Scientist: Which surface of the target does this nanobody cover? The sequences are numbered sequentially along each chain, without an antibody scheme.

The target, a stress responsive A/B barrel domain protein from Solobacterium: MIRHIVMFKLQAENHEESLKEAVTLAKTLTGLEEVASGEVVCNHKDADPTNYDFALVFDFVSFAALGAYQVHPEHLKLKALLKDKIQARSCVDYEI

The starting nanobody: EVQLLESGGGEVQPGGSLRLSCAASGFTPRIKFLSWYRQAPGKQREWVSTIFSSGRTDYAESVKGRFTISRDNAKNTLYLQMSSLRAEDTAVYYCAALEQGPNPWNYTEYWGQGTLVTVKP

A model of the two together, with the target as the first chain:
């Protein structure tokens, strides 16, 4: 299994609505066959507000499945949605 | 409960062919995909191939072009057709199923007991 963790920090403009929209779309990606399992999590309201806003924690059977996920039309919709809304993105992939 | 039983292992000459079968029972709609893994003596278990519900198949680079995964949904049986076998293919082969839990972030893996494939020197 390959675990793919990606975190996003959104810009301040329209932050609450942008977060809601991005999280909603990201959650639909857990239904893709390429995704073995997936969770979308948000920074807790009581946590440090300078933390990342939300993260995807997705597992894949292989790097081939991860690669197919990254070019999937539904993933590309999320990427397009975030293009003008993200301040920062960080990612790590590791074997579990 | 999901149960998996491998069969079809045996001894084969280099360049030979063998077909493994995995009889499955107790599948739920939450089964996402079926896989073959293998473990050679003294080595870590490695992923070999996966078949998804759509019929999409993925292969480890070491077996591409030589191995073919398939399934028969009517019989709940997974197959691994192996050809052009080499000494490095000698291993215990395991059938595996991934079941998504009630939430998309939980899953259960089910494993068969394994079947031994020996490629003679």
């Amino acid at each position: 299994m390959i675990r793919h963790i990606v975190m996003f920090k959104l810009q301040a403009e329209n932050h609450e609505e942008s977060l809601k929209e991005a999280v909603t779309l990201a959650k639909t990606l857990t239904g893709l066959e390429e995704v073995a399992s997936g969770e979308v999590v948000c920074n807790h309201k009581d946590a440090d507000p300078t933390n990342y806003d939300f993260a995807l924690v997705f597992d894949f059977v292989s790097f081939a499945a991860l690669g197919a996920y990254q070019v999937h039309p539904e993933h590309l919709k999320l990427k397009a949605l975030l293009k003008d809304k993200i301040q920062a993105r960080s990612c790590v992939d590791y074997e579990i | 409960e999901v149960q998996l039983l491998e069969s079809g292992g045996g001894e084969v000459q280099p360049g030979g062919s063998l077909r493994l079968s995995c009889a499955a029972s107790g599948f739920t709609p939450r089964i996402k995909f079926l896989s073959w893994y293998r473990q050679a003596p003294g080595k870590q278990r490695e992923w070999v191939s996966t078949i998804f519900s759509s019929g999409r198949t993925d292969y480890a680079e070491s077996v591409k072009g030589r191995f073919t995964i398939s399934r028969d949904n009517a019989k709940n049986t997974l197959y691994l057709q192996m050809s052009s076998l080499r000494a490095e293919d000698t291993a215990v082969y395991y059938c595996a199923a991934l079941e998504q839990g009630p939430n998309p972030w939980n899953y259960t893996e089910y494993w068969g007991q394994g079947t031994l494939v020996t490629v003679k020197p």

Colleague: It covers the target's loop from L32 to V35 and the strand from A36 to E39, along with nearby M1, T30, V61 and S62. All structures and outcomes here are computed predictions, untested by experiment. Each step is made on, and compared with, the template, meaning the best design so far.

Scientist: What does S35Y do in the binder's CDR1?

Colleague: It is predicted to bind far worse. The serine just grazes target V61, and with tyrosine the binder cannot be placed reliably. There may be no room for a ring.

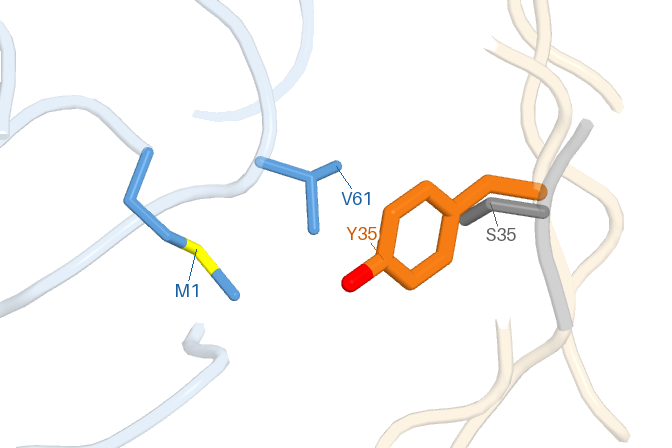
S35Y near target M1 and V61, with the old side chain gray, the new one orange and target residues blue. Only one of the repeated predictions is pictured each time, with dashes for its possible hydrogen bonds; the discussion ignores those that don't recur across predictions.

Scientist: And S54N, in CDR2?

Colleague: That is far inferior by the score. The serine hydrogen-bonds to target E33, whereas the asparagine variant has no dependable binding mode. Asparagine can also donate hydrogen bonds, so its longer reach may be the problem.

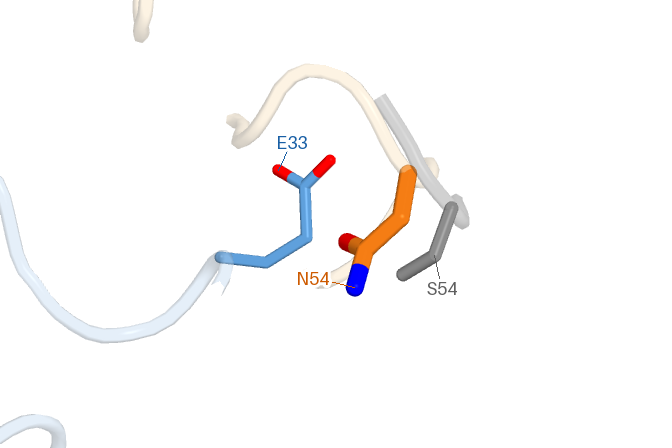
S54N beside target E33.

Scientist: What about F33R, in CDR1?

Colleague: Predicted binding is far worse. The phenylalanine rests against target A36 and V61, and with arginine the complex becomes uncertain. Those nonpolar side chains probably suit an aromatic ring better than a charge that needs water or a partner.

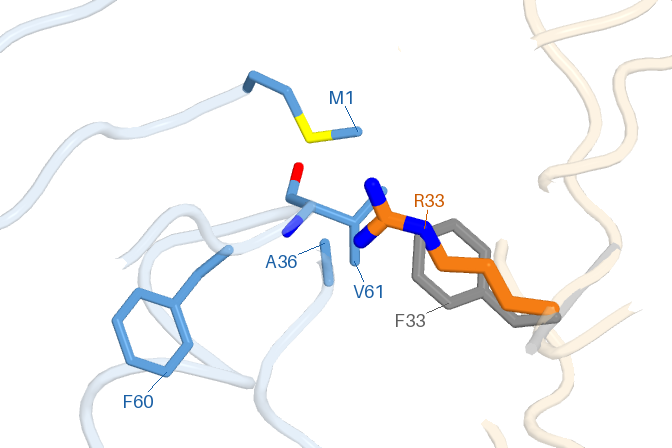
F33R laid onto the earlier design's pose, with target M1, A36, F60 and V61.

Scientist: How does S53R+N103E fare?

Colleague: The pair is superior by the score and becomes the template. Binder position 53, in CDR2, only brushes target E33 with either side chain, and position 103, in CDR3, has no lasting contact before or after. The contacts don't explain the gain, and neither substitution can be credited alone.

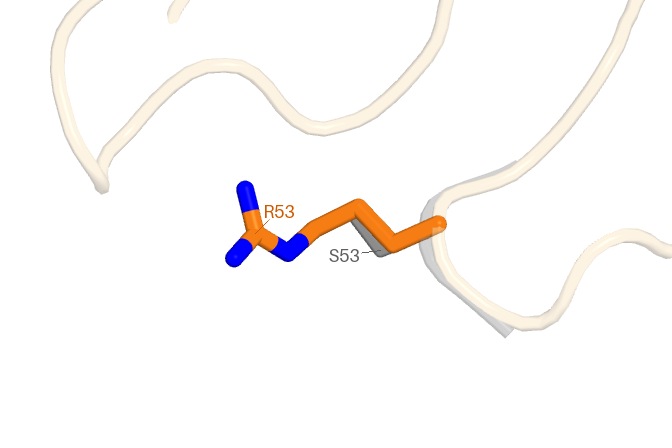
S53R, with no target residue close enough to draw.

Scientist: What happens with W105R, in CDR3?

Colleague: It is predicted to bind better and is carried forward. The tryptophan lies against target E39 and shares a backbone hydrogen bond with target G38. Arginine keeps the E39 packing, though the backbone bond is absent at this step. A positive charge may suit that acidic neighbor, even with no salt bridge evident.

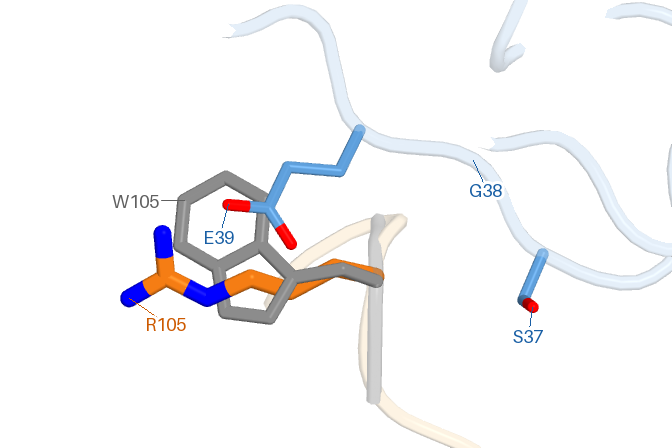
W105R alongside target S37, G38 and E39.

Scientist: And L98I+E109F, in the same loop?

Colleague: By the score, it is far inferior. Binder L98 sits against target A36, while isoleucine makes no stable contact. F109 packs against target M1, which the glutamate only skims, and binder Y107 reaches target D59. However, binder P104 loses its backbone bond to G38, and R105 leaves E39. The loop may be shifting off the strand, through either substitution or both.

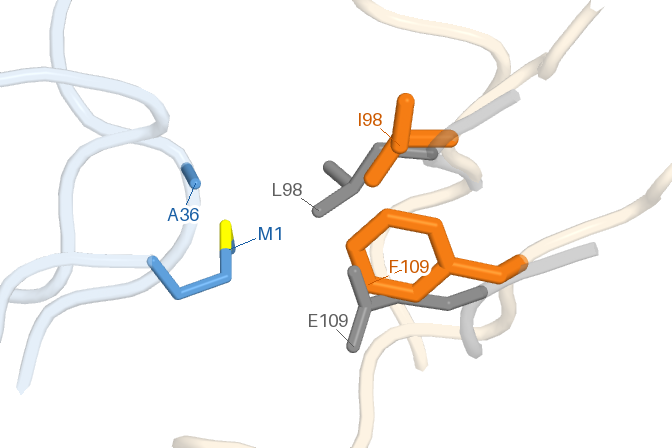
L98I+E109F with target M1 and A36.

Scientist: What does Q100Y do?

Colleague: It is predicted to bind far worse. This CDR3 glutamine has no persistent contact, and tyrosine hardly reaches target A36. Binder L98 trades A36 for M1, and R105 gains a hydrogen bond to the target's V57 backbone and a salt bridge to D59. Meanwhile, binder K32 and P104 lose their bonds to the backbones of target L32 and G38. The new contacts apparently cannot repay those losses.

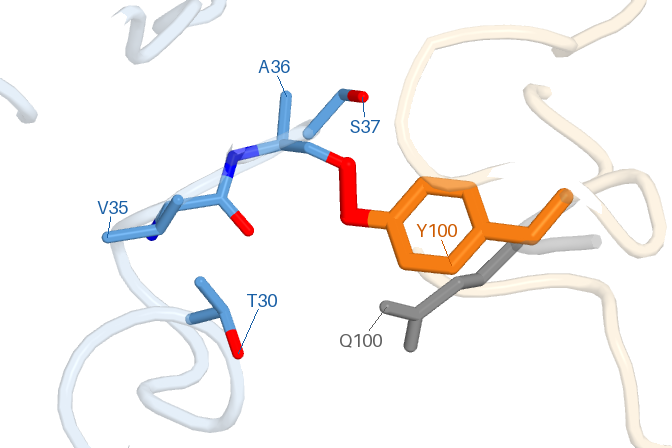
Q100Y near target T30, V35, A36 and S37.

Scientist: How about Y107R, also in CDR3?

Colleague: This one is superior by the score and becomes the template. The tyrosine lies against target M1 and S37. Arginine keeps both contacts, hydrogen-bonds to S37, and packs against target D59, forming a salt bridge. Its long stem seems to replace the ring's packing while its charged tip finds partners, evidently outweighing the like charge of nearby target R3. Binder R56 and Q100 also gain hydrogen bonds to the target backbone, at A64 and T30 respectively.

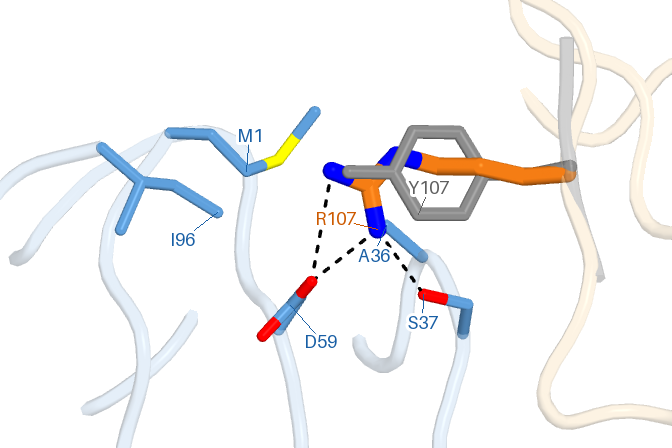
Y107R among target M1, A36, S37, D59 and I96.

Scientist: What comes of R56N+R105E?

Colleague: Predicted binding is worse. In CDR2, R56 has a salt bridge to target E34 and its bond to A64, which asparagine exchanges for a hydrogen bond to E33. In this template, binder R105 has both the G38 backbone bond and the E39 packing, and glutamate keeps them. Removing positive charge beside acidic residues is a plausible cost, though the two effects can't be separated.

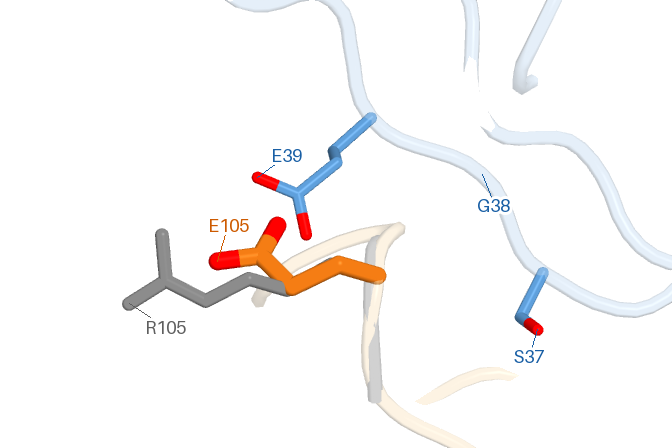
R105E beside target S37, G38 and E39.

Scientist: And Q100I+R105G?

Colleague: That pair is inferior by the score. Isoleucine has no side-chain donor to replace the glutamine's bond to target T30. Glycine preserves the G38 backbone bond but has no side chain to lay against E39. Binder S54 also loses a backbone-mediated bond to E33, R56 its bond to A64, and P104 its packing against T30, suggesting a wider loosening.

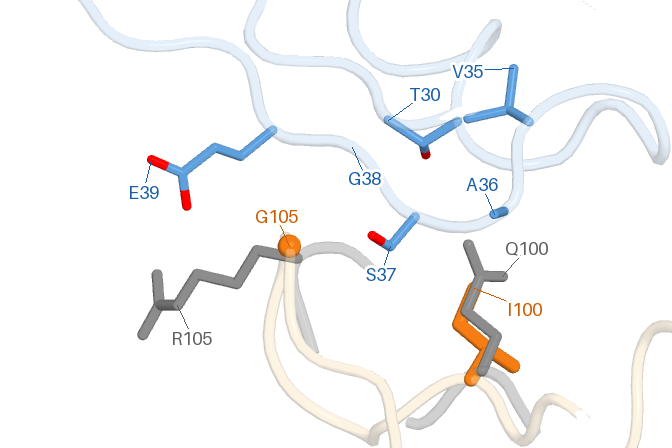
Q100I+R105G with target T30 and V35 through E39.

Scientist: What about F52Y+S54A, in CDR2?

Colleague: It is predicted to bind worse. Either ring at binder position 52 rests against target E33, but alanine loses the hydrogen bonds that S54 makes there. Binder K32 gains packing with E33, and R105 a salt bridge with E39. The missing serine hydroxyl is a reasonable suspect, although the tyrosine may contribute.

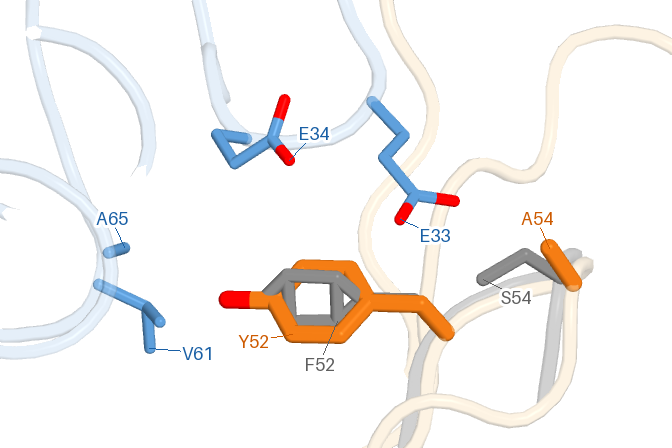
F52Y+S54A near target E33, E34, V61 and A65.

Scientist: How does T50Y fare?

Colleague: It comes out far inferior by the score. Both side chains at this CDR2 position contact target V61. With tyrosine, binder R56 and R105 gain salt bridges to E33 and E39, but S54 loses its backbone-mediated bond to E33, and binder R56 and D58 lose their contacts with A64. The larger ring may push CDR2 out of position.

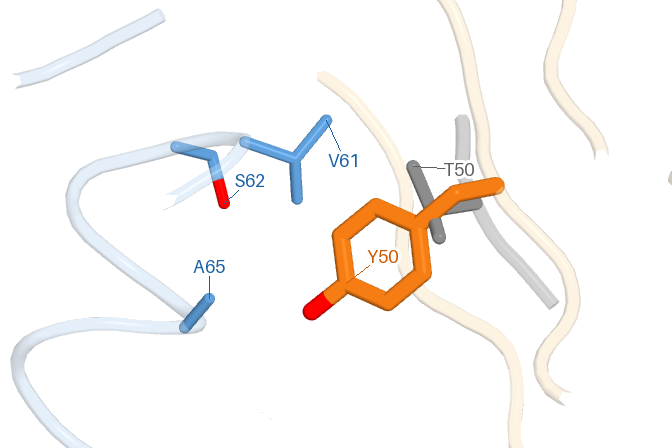
T50Y with target V61, S62 and A65.

Scientist: What does F52H+R105N do?

Colleague: Together they are predicted to bind far worse. Both positions keep their contacts, while histidine adds a hydrogen bond to the target's E33 backbone and asparagine adds one to E39. Yet binder S54 loses its backbone-mediated bond to E33, R56 its bond to A64, and Q100 its bond to T30. The local gains seem to come at the expense of the overall fit.

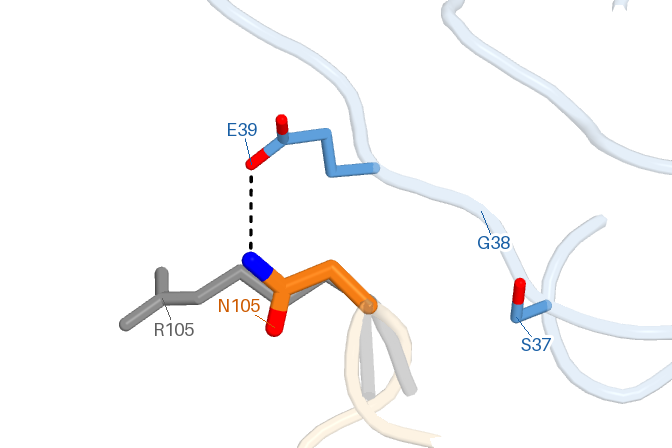
R105N alongside target S37, G38 and E39.

Scientist: And Q100R?

Colleague: The score is about level, so the template stays. Arginine finds no steady partner in place of the glutamine's bond to target T30. Binder K32 also loses a bond to T30, and R56 its bond to A64. These bonds therefore look dispensable, which cautions against blaming them alone in other steps.

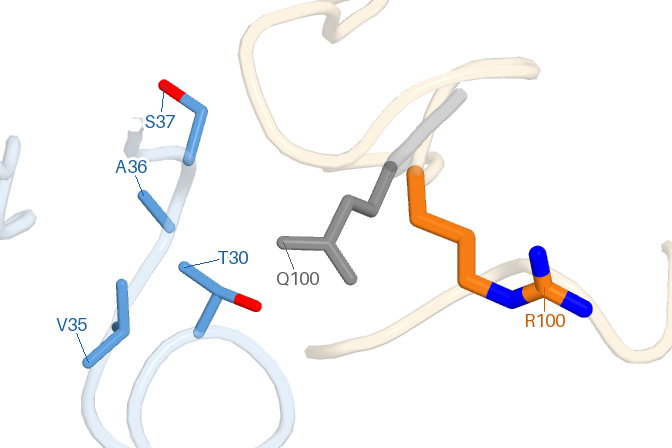
Q100R near target T30, V35, A36 and S37.

Scientist: What happens with P104Y, in CDR3?

Colleague: It is inferior by the score. Tyrosine retains the proline's packing against target T30 and backbone bond to G38, and also reaches G31. Next door, binder R105 gains a salt bridge to E39 but loses its own G38 bond. Proline's rigidity may help align the loop with the strand.

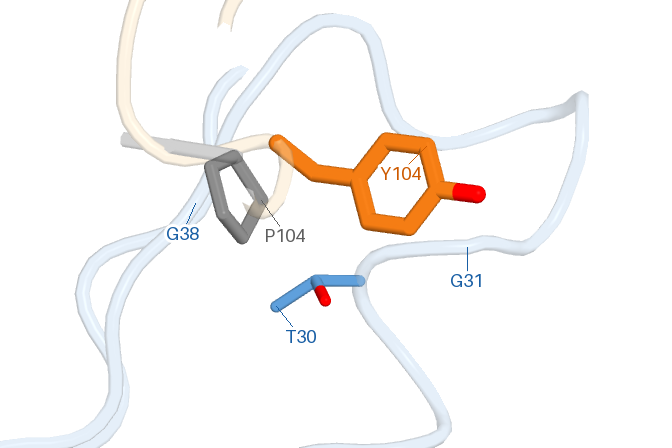
P104Y with target T30, G31 and G38.

Scientist: How about N106H?

Colleague: Predicted binding is essentially unchanged, and the template keeps asparagine. Either side chain at this CDR3 position makes only glancing contact with target S37. Binder Q100 loses its bond to T30, again at no clear cost.

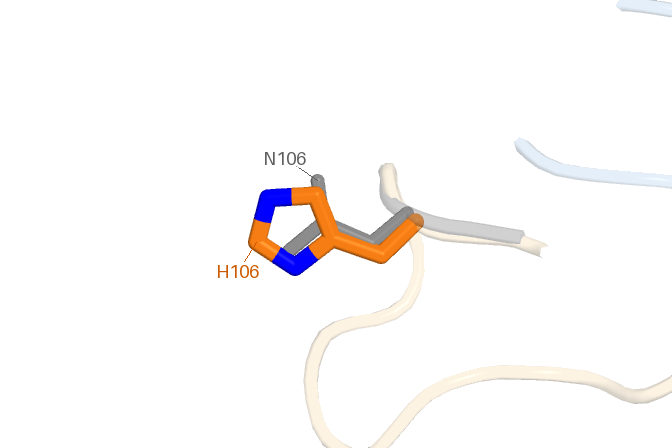
N106H, with no target residue near enough to draw.

Scientist: Which design is best overall?

Colleague: The one carrying S53R+N103E+W105R+Y107R. It is predicted to bind far better than the starting nanobody, and its interface is modelled with confidence.

Its sequence: EVQLLESGGGEVQPGGSLRLSCAASGFTPRIKFLSWYRQAPGKQREWVSTIFRSGRTDYAESVKGRFTISRDNAKNTLYLQMSSLRAEDTAVYYCAALEQGPEPRNRTEYWGQGTLVTVKP

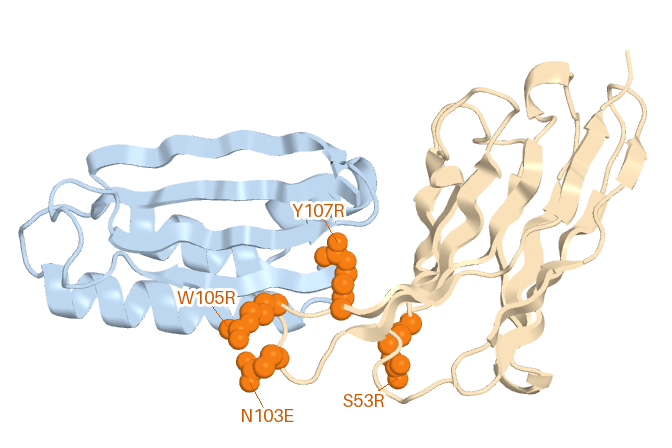
The whole final complex, with the target pale blue, the binder pale orange and side chains that differ from the start as orange spheres.

Scientist: So what does this target want from a binder?

Colleague: The predictions favor nonpolar packing over target A36 and V61, supplied by binder F33, L98 and a compact T50, with framework W47 against S62. Around the target's acidic E33 and E34, they favor keeping aromatic F52, a small hydrogen-bonding S54 and positive R56, though the evidence for 52 and 56 comes from paired substitutions. Binder K32 bonds to the target's loop backbone, while P104 and R105 pair with the backbone of G38.

The clearest individual gains come from arginine at binder positions 105 and 107, facing target E39 and D59. S53R+N103E is favored as a pair, for unclear reasons, and positions 100 and 106 tolerate arginine and histidine respectively.

The predictions argue against tyrosine at binder positions 35, 50, 100 or 104, arginine at 33, and asparagine at 54. They also disfavor gaining a salt bridge or hydrogen bond at the cost of established contacts with target E33 and G38.